# Reading an Interface: A Minibinder Meets Myomesin-2-like

A lone phenylalanine stands out among the strand residues at our site on Myomesin-2-like, a protein from bony vertebrates (Euteleostomi). What should a three-helix, 76-residue minibinder offer such a surface? Every structure and binding outcome here comes from computation, and nothing has been measured.

Target sequence: FRSAAFAEKNRGRVVGGLPDVVTIMEEKSLSLTCTVWGEPTPEVSWFKNEQEVASNEHTTVTFEGGKFASMLINKVTPDDSGKYSINVRNKYGGEFVEITVSVYRQGEKIPEPKLGQPKTTAATPVPAKSPAPPAKTPT

Starting binder: QEEREFEFLRRYAQLIIEQQGMTPEEFLEMFRRALYAQRPSSPEARRRYREGAPERERYMRIMRRVIEEYKRRRAQ

Co-folded model of the target and the binder:
């Protein structure tokens, strides 16, 4: 007989170790590595731009011991830029943790991370209470 | 326990070193950077990084043992 508090205590979660933004030069290898926790042991899935990532020649996904989750991208290119996430979940629930990855070429400006810093230069707020047009009602 | 973590990290290291053609030293440095050279920018990311410190230290200690053993076997 299980309560909601028990479920919240035992759901899958990321315990540590993930940045929210990564900036990396092309041709370097990127490792996103963390530990997870949950009872029972959670399942782990990695996503890029909301598409699940599977291991291939370029990308290695591992999850062993029920705790150590890693995604390695060997020799990154600009096409590896994107919004990544890890989904950690068991029968009690879980969470997603997002990581924004930006890959730059040597000699380029380092890309600005999208998360954690608003841009205000292109969107100047206009006061919602603009004055009524003058000269509409002369008397 | 730690012995299971050693075996998992040993398989992981062997896979990456051999599949990617890294030296054990290059692998260890990449692994260290993945754990320690993070630059969390939000309060939540900073909190997770702080709370994860015991796990990072433990995995780094275990991985050093893994790589020392790997090199020793290769030297024979």
């Amino acid at each position: 007989f299980r309560s909601a508090a028990f479920a919240e205590k035992n759901r899958g979660r990321v315990v540590g170790g993930l940045p929210d933004v990564v900036t990396i030069m092309e041709e370097k290898s990127l490792s996103l590595t963390c530990t997870v926790w949950g009872e029972p042991t959670p399942e782990v899935s990695w996503f890029k731009n909301e598409q699940e990532v599977a291991s291939n020649e370029h990308t290695t996904v591992t999850f062993e011991g029920g705790k150590f989750a890693s995604m390695l991208i060997n020799k990154v290119t600009p096409d590896d830029s994107g919004k990544y996430s890890i989904n950690v979940r068991n029968k009690y629930g879980g969470e997603f943790v997002e990581i924004t990855v930006s890959v730059y070429r040597q000699g380029e400006k380092i890309p600005e991370p999208k998360l954690g810093q608003p841009k205000t230069t292109a969107a100047t707020p206009v006061p919602a209470k603009s004055p009524a047009p003058p000269a509409k009602t002369p008397t | 326990q730690e012995e299971r973590e050693f075996e998992f990290l040993r398989r992981y290291a062997q896979l990456i070193i051999e599949q990617q053609g890294m030296t054990p030293e290059e692998f260890l440095e990449m692994f260290r950077r993945a754990l320690y050279a993070q630059r969390p920018s939000s309060p939540e990311a900073r909190r997770r990084y702080r709370e994860g410190a015991p796990e990072r230290e433990r995995y780094m200690r275990i991985m050093r043992r893994v790589i020392e053993e790997y090199k020793r076997r290769r030297a024979q």

Each trial makes replacements in the parent, the best binder so far. A favored variant becomes the next parent; otherwise all its replacements are dropped.

## Trial 1: F31Y+A34Y+S41Y

The starting binder has no reliable placement on the target. What do tyrosines do in place of its Phe31 and Ala34 in helix 2 and Ser41 in the following loop?

Result: The variant is predicted to bind worse. Its placement is also uncertain, so contacts cannot tell us why.

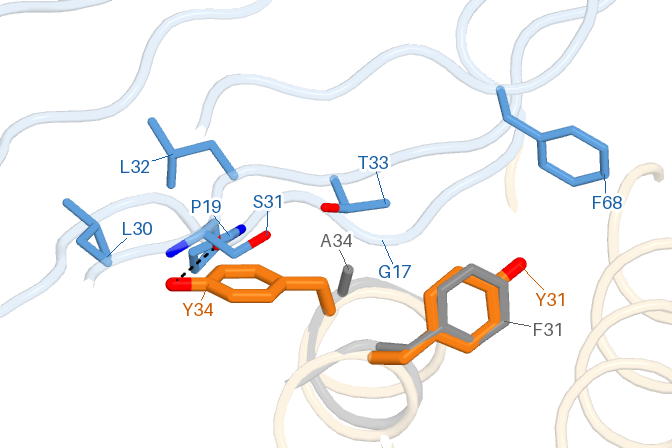
A34Y and F31Y near target Pro19, Ser31 and Phe68, with the old binder overlaid on the new pose (old side chains gray, new orange, target residues blue). The close-ups each come from a single predicted structure, whose polar contacts are dashed; the discussion ignores those that don't recur across predictions.

## Trial 2: F8I+Y12R

Binder Phe8 and Tyr12, in helix 1, have no dependable partners yet. How does trading their rings for isoleucine and arginine turn out?

Result: The calculation disfavors the pair. Again there is no trustworthy arrangement to interpret.

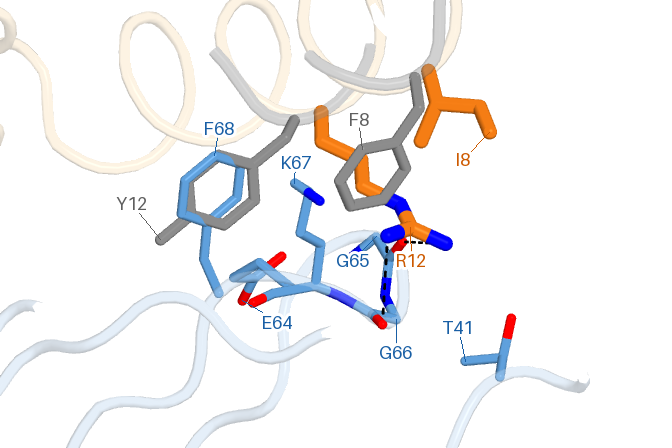
F8I and Y12R near target Glu64, Lys67 and Phe68, with the old binder overlaid on the new pose.

## Trial 3: Q19K+M30F

Binder Gln19 in helix 1 and Met30 in helix 2 likewise lack assignable contacts. What happens with a lysine and a phenylalanine there?

Result: This variant is predicted to bind better and becomes the parent. A defined pose emerges, with Lys19 hydrogen-bonding to target Thr60 and Phe30 resting against target Ser31. A long donor and a broad ring may locate the two helices, though their contributions cannot be separated.

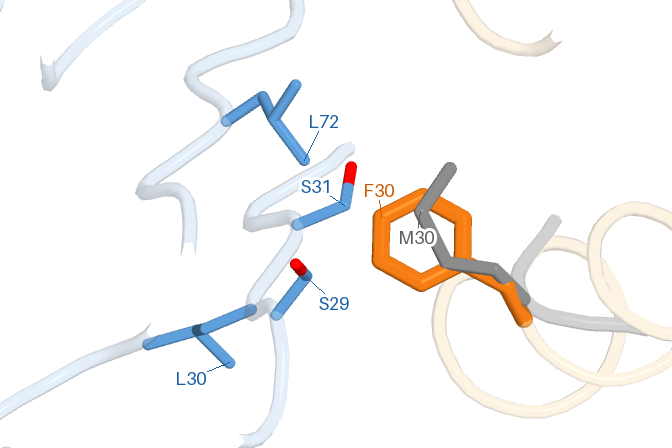
M30F beside target Ser29, Leu30, Ser31 and Leu72.

## Trial 4: F8M+E44A

Binder Phe8 now lies against target Glu64, Gly65 and Phe68, while Glu44 in helix 3 has no lasting partner. How do methionine and alanine compare?

Result: They underperform in silico. Met8 reaches the same three residues, but binder Arg48 loses a hydrogen bond to the backbone of target Val14. A flexible chain may cover target Phe68 less well than a ring does.

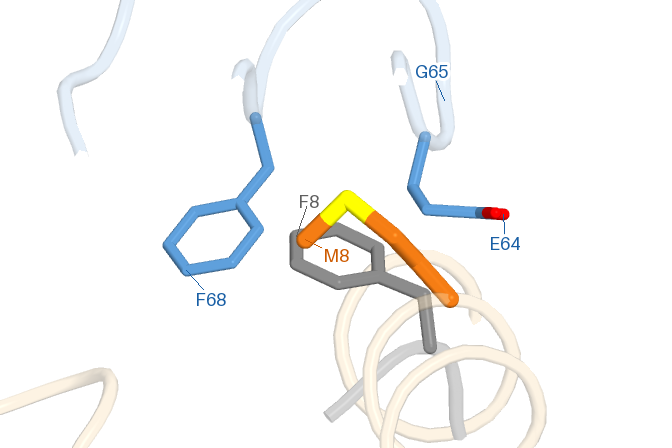
F8M beside target Glu64, Gly65 and Phe68.

## Trial 5: I16V+Q20F+S41T

In helix 1, Ile16 and Gln20 touch target Leu72, and Gln20 also contacts and hydrogen-bonds to target Asn74. Binder Ser41 bonds to target Asp20 through backbone and side chain. What comes of two conservative replacements and a new ring?

Result: The calculation favors the set, and all three carry forward. Val16 and Thr41 keep their predecessors' contacts, while Phe20 spans target Leu72, Ile73 and Asn74. Binder Tyr12 exchanges a hydrogen bond to target Ser70 for contact with Leu72. Better burial of that leucine is a plausible reason.

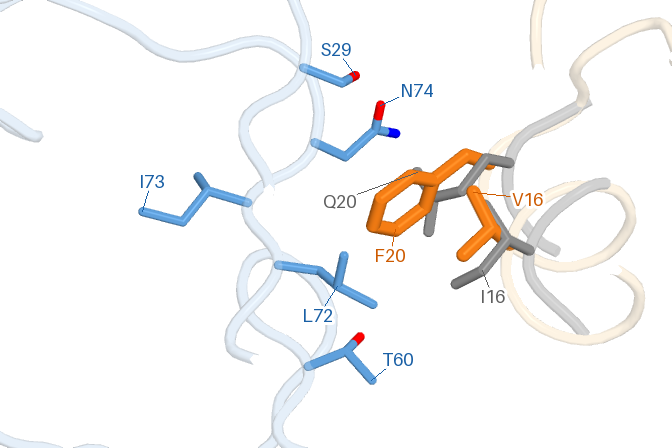
Q20F and I16V near target Leu72, Ile73 and Asn74.

## Trial 6: L9E+R11Q

Also in helix 1, Leu9 leans on target Phe68 and Arg11 grazes target Glu64. What if this stretch gains a negative charge and sheds a positive one?

Result: Binding is predicted to be far worse, and the pose becomes unreliable. Glutamate probably suits a hydrophobic ring poorly, and removing arginine may cost attraction to target Glu64.

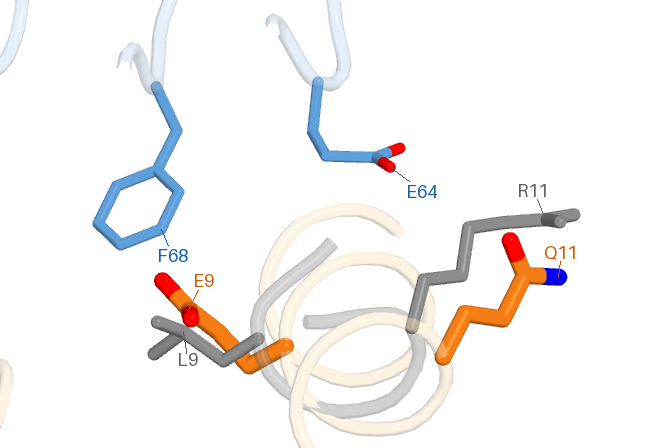
L9E and R11Q near target Glu64 and Phe68, with the variant overlaid on the parent's pose.

## Trial 7: E55S+R56M

In helix 3, Glu55 touches and hydrogen-bonds to target Thr35, whereas Arg56 makes no consistent contact. What follows when both become neutral?

Result: The pair is predicted to be helpful and joins the parent. Ser55 lets go of the target, but Met56 settles on target Gly16, where the absent side chain permits close approach. Binder Arg48 gains contact with that glycine and a backbone-to-backbone hydrogen bond with target Gly17. This closer fit may outweigh the loss of salt bridges to target Lys67 and Glu95.

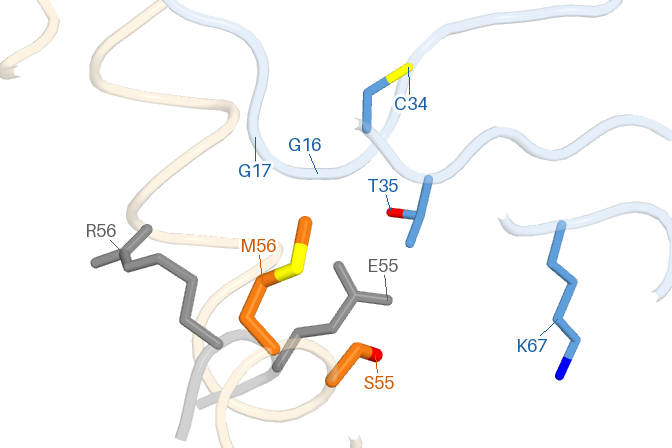
E55S and R56M near target Gly16, Gly17 and Thr35.

## Trial 8: F8M+A45S

Binder Phe8 still covers target Glu64, Gly65 and Phe68, and Ala45 in helix 3 abuts target Asp20. How does methionine fare alongside a new hydroxyl?

Result: The variant is predicted to bind worse. Met8 keeps the same neighbors, Ser45 bonds to the backbone of target Leu18, and binder Ser42 gains a bond to Asp20. However, binder Arg48 loses its backbone pairing with target Gly17. New hydrogen bonds must repay the cost of displacing water, so they may not offset the losses.

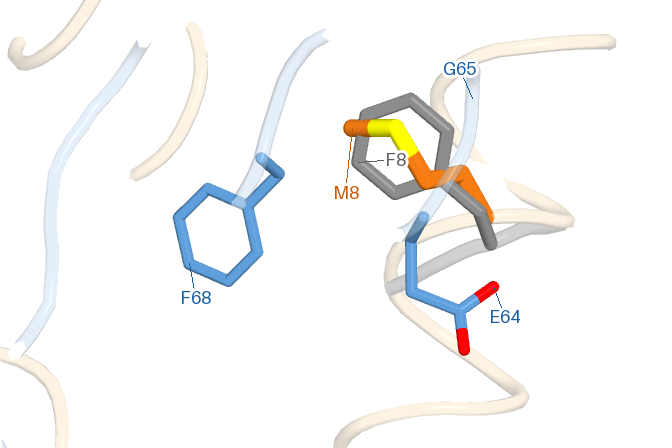
F8M with target Glu64, Gly65 and Phe68.

## Trial 9: M22E+R48E

Met22, in a binder loop, only brushes target Ser29. Arg48 in helix 3 lies along target Val14 and Gly16 and hydrogen-bonds to the backbone of target Gly17 and Leu18. What does glutamate do at both positions?

Result: The calculation strongly disfavors it, and no dependable pose remains. Arg48 is the likelier loss, since a glutamate side chain cannot donate hydrogen bonds to backbone carbonyls as arginine can.

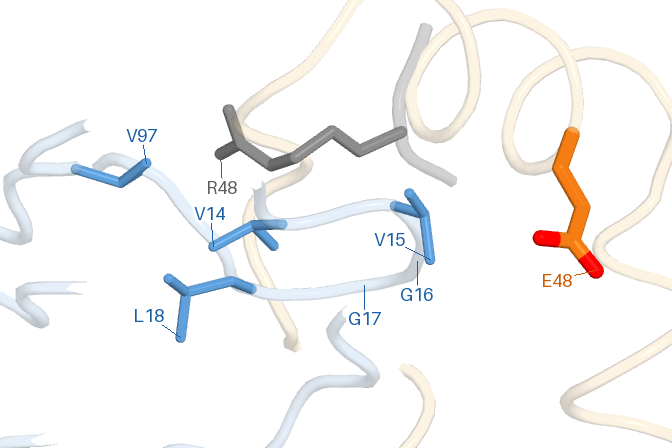
R48E near target Val14, Gly16, Gly17 and Leu18, with the variant overlaid on the parent's pose.

## Trial 10: F20Q+T41S

Binder Phe20 contacts target Ser29, Leu72, Ile73 and Asn74, and binder Thr41 bonds to target Asp20. What happens when both revert to their starting residues?

Result: The variant underperforms by a wide margin in silico. Ser41 preserves the Asp20 bonds. Gln20 bonds to Ser29 and Asn74 but leaves Leu72 and Ile73, and binder Tyr12 also comes off Leu72. Polar bonds appear to be a poor substitute for covering this hydrophobic patch.

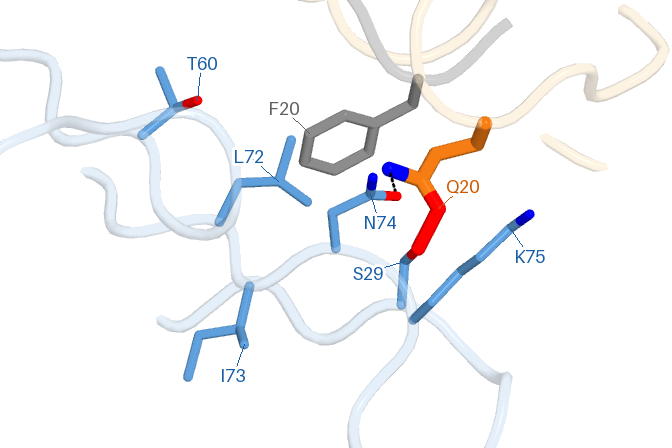
F20Q near target Ser29, Leu72, Ile73 and Asn74.

## Trial 11: F8L+G52A

Binder Phe8 meets target Glu64, Gly65 and Phe68, while Gly52 in helix 3 skims target Val15 and Gly16. How do leucine and alanine, both good helix formers, perform?

Result: They are predicted to be very harmful. Leu8 no longer reaches Phe68. Ala52 contacts Gly16, while binder Arg48 loses that contact and its bonds to target Gly17. The missing ring, crowding by the added methyl group, or both could be responsible.

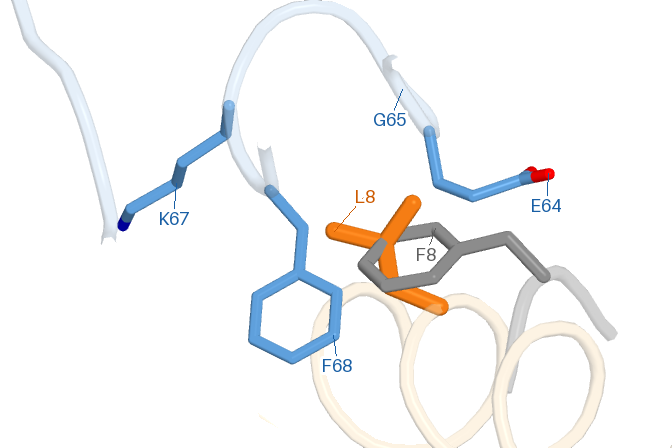
F8L beside target Glu64, Gly65, Lys67 and Phe68.

## Trial 12: S42R+Y59V

The backbone of Ser42, in the binder's loop, bonds to target Asp20, and Tyr59 in helix 3 rests on target Thr35 and Phe68. What if the first grows and the second shrinks?

Result: Predicted binding is much worse, and the binder shifts. Arg42 merely grazes target Val97, Val59 has no stable partner, and binder Leu9 and Tyr12 both leave Phe68. The replacements probably disturb two anchoring points at once.

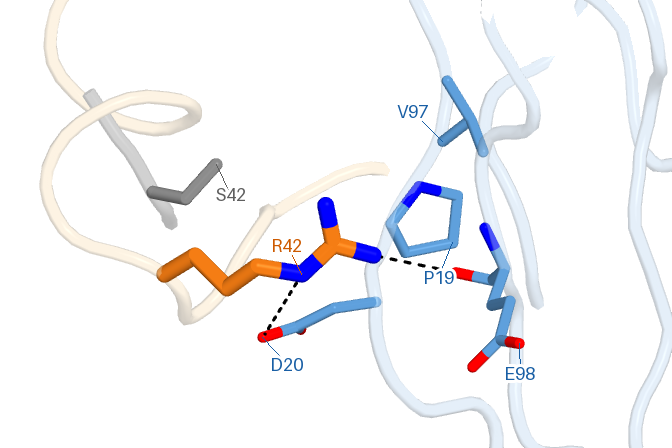
S42R near target Pro19, Asp20, Val97 and Glu98.

## Trial 13: A34G+R39N

Ala34 in helix 2 scarcely reaches target Ser31 and Thr33, and Arg39 in the binder's loop only brushes target Asp20. What does shortening these side chains do?

Result: The variant outperforms the parent in silico and takes its place. Gly34 and Asn39 remain marginal, so their contacts do not explain the gain. Elsewhere, binder Tyr12 bonds to target Ser70, binder Lys19 bonds to the backbone of target Thr59, and binder Phe20 reaches target Thr60. Perhaps helix 1 seats a little differently.

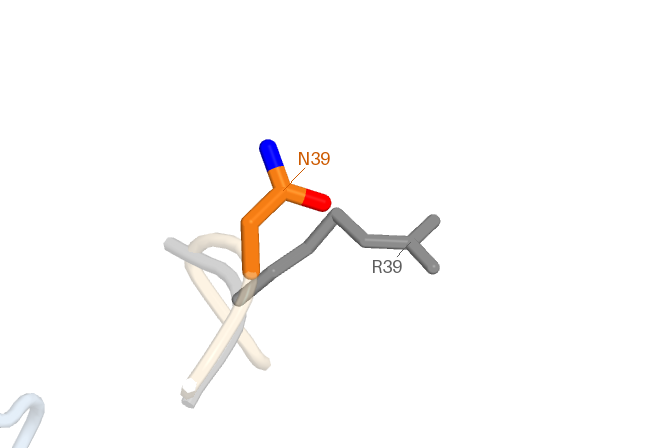
R39N, with no target residue near enough to draw.

## Trial 14: K19H+Y49D

Binder Lys19 lies against target Glu57 and bonds to target Thr60 and the backbone of Asn56 and Thr59. Tyr49 in helix 3 covers target Gly17, Leu18 and Pro19. How do histidine and aspartate serve?

Result: The pair is heavily disfavored by the calculation. Neither new residue holds a contact. Histidine presumably lacks lysine's reach and dependable charge, while aspartate offers little surface to lay against proline.

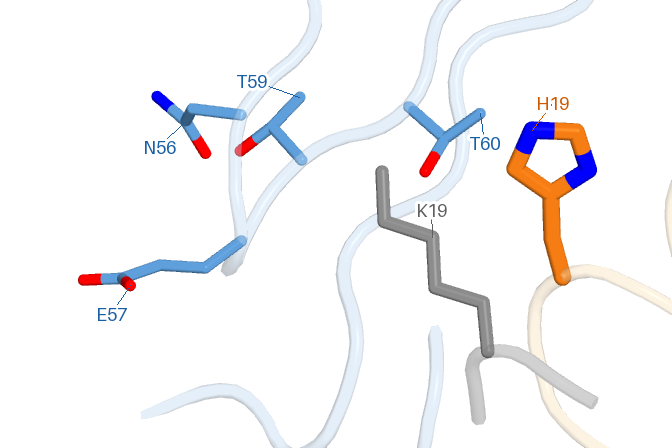
K19H near target Asn56, Glu57, Thr59 and Thr60.

## Trial 15: F20H+Q38Y+Y49L

Binder Phe20 touches target Thr60, Leu72, Ile73 and Asn74, and binder Tyr49 covers target Gly17 through Pro19. Gln38, in the binder's loop, has no regular partner. What does this redistribution of rings produce?

Result: The variant is predicted to bind far worse and cannot be placed reliably. A more polar ring at position 20 and no ring at 49 may weaken two separate patches, but no replacement can be singled out.

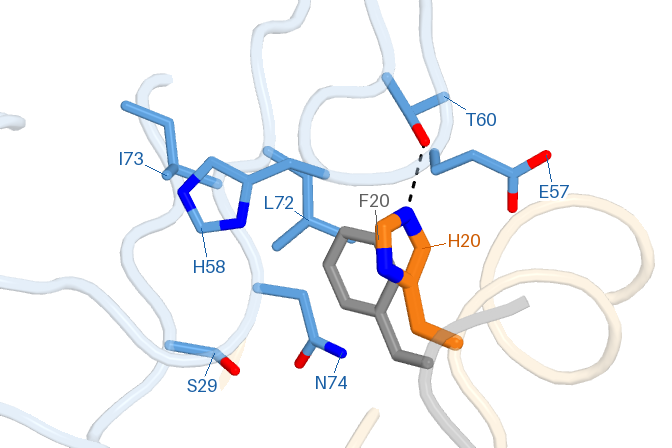
F20H near target Thr60, Leu72, Ile73 and Asn74, with the variant overlaid on the parent's pose.

## Trial 16: K19V+F30V+Y59N

Binder Lys19 bonds to target Asn56, Thr59 and Thr60; binder Phe30 covers target Ser29, Leu30, Ser31 and Leu72; binder Tyr59 meets target Thr35 and Phe68. What if all three get smaller?

Result: The set is predicted to be highly harmful. Val19 disengages, Val30 keeps only the two serines, and Asn59 keeps only Phe68. Binder Tyr12 also slips off Phe68 and Leu72. The shorter side chains seem unable to fill the interface.

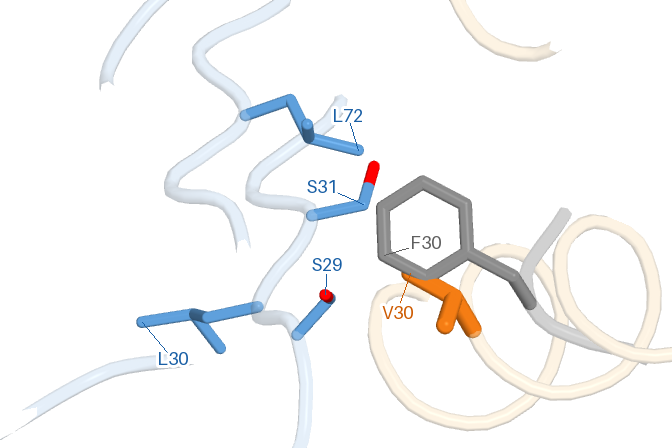
F30V beside target Ser29, Leu30, Ser31 and Leu72.

## Trial 17: F8M+K19A

Binder Phe8 sits against target Glu64, Gly65 and Phe68, and binder Lys19 bonds to target Asn56, Thr59 and Thr60. What do methionine and alanine do at these two ends of helix 1?

Result: They underperform in silico. Met8 loses Gly65, and Ala19 only just reaches Thr60. The lost lysine bonds probably matter, although every variant carrying Met8 is disfavored, so either replacement could contribute.

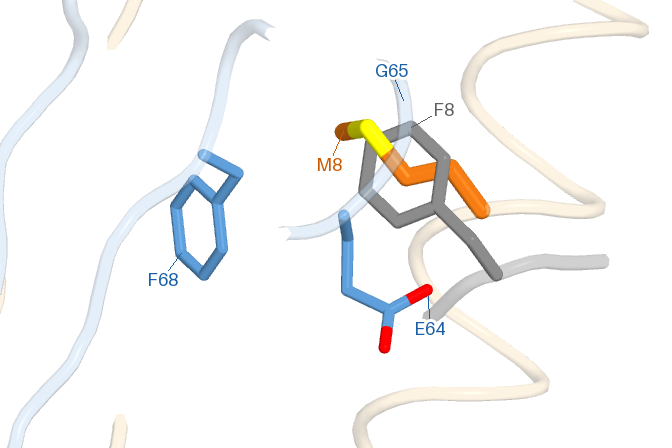
F8M near target Glu64, Gly65 and Phe68.

## Trial 18: K19Q+F20Y

Binder Lys19 makes those same bonds, and its neighbor Phe20 covers target Thr60, Leu72, Ile73 and Asn74. How do a neutral donor and a hydroxylated ring compare?

Result: The calculation disfavors them sharply. Gln19 hardly reaches Thr60. Tyr20 bonds to Thr60 and the Leu72 backbone but no longer covers Ile73, and binder Arg11 loses its salt bridge to target Glu64. The new bonds apparently fail to make up for lysine's network and the altered packing.

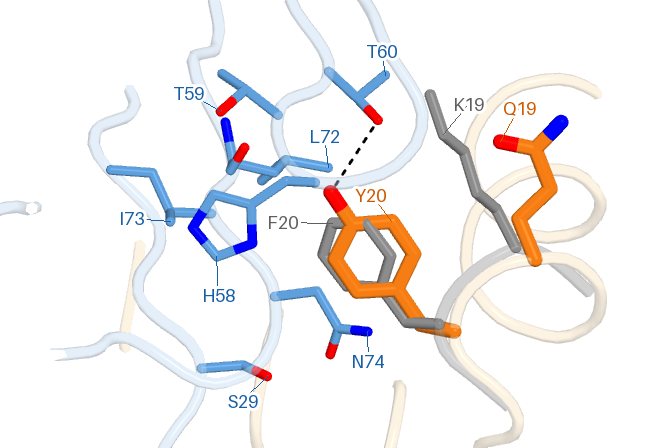
F20Y and K19Q near target Thr59, Thr60, Leu72 and Asn74.

## What this target wants from a binder

The best design comes from trial 13 and is predicted to bind far better than the start, with a confidently modelled interface. It carries I16V+Q19K+Q20F+M30F+A34G+R39N+S41T+E55S+R56M.

Final binder: QEEREFEFLRRYAQLVIEKFGMTPEEFLEFFRRGLYAQNPTSPEARRRYREGAPSMERYMRIMRRVIEEYKRRRAQ

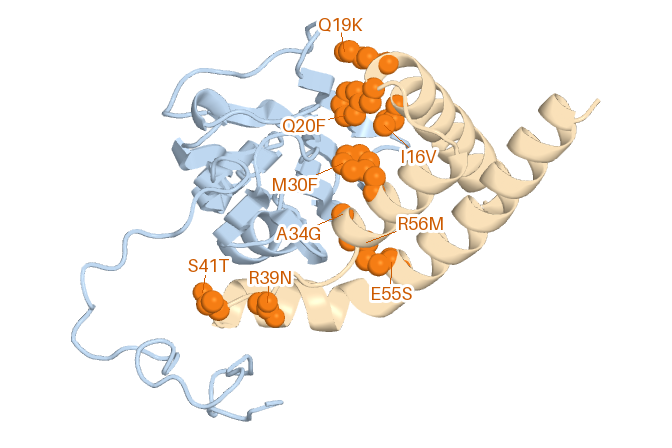
The whole final complex, with the target pale blue, the binder pale orange and side chains that differ from the start as orange spheres.

The predictions favor hydrophobic cover over two target residues. Target Phe68 is surrounded by binder Phe8, Leu9, Tyr12, Phe31, Leu35 and Tyr59, and target Leu72 by binder Tyr12, Phe20 and Phe30. At position 20, designs with phenylalanine are favored over those with glutamine, histidine or tyrosine.

Around that core, the predictions favor long, positive side chains that reach target backbone: binder Lys19 at target Asn56 and Thr59, and binder Arg48 at target Gly17 and Leu18. Binder Thr41 and Ser42 offer small hydroxyl-bearing side chains and backbone donors to target Asp20. Binder Tyr49 and Met56 cover the target's Gly16 to Pro19 stretch, with binder Gly52 apparently leaving room.

The calculation argues against acidic residues at binder positions 9, 48 and 49, removing the rings at 8, 20, 30, 49 and 59, shortening Lys19, and adding bulk at 42 or 52. Because the replacements always come in groups, each preference is an inference, and the broadest is that an extra hydrogen bond is unlikely to repay the loss of a well-seated ring.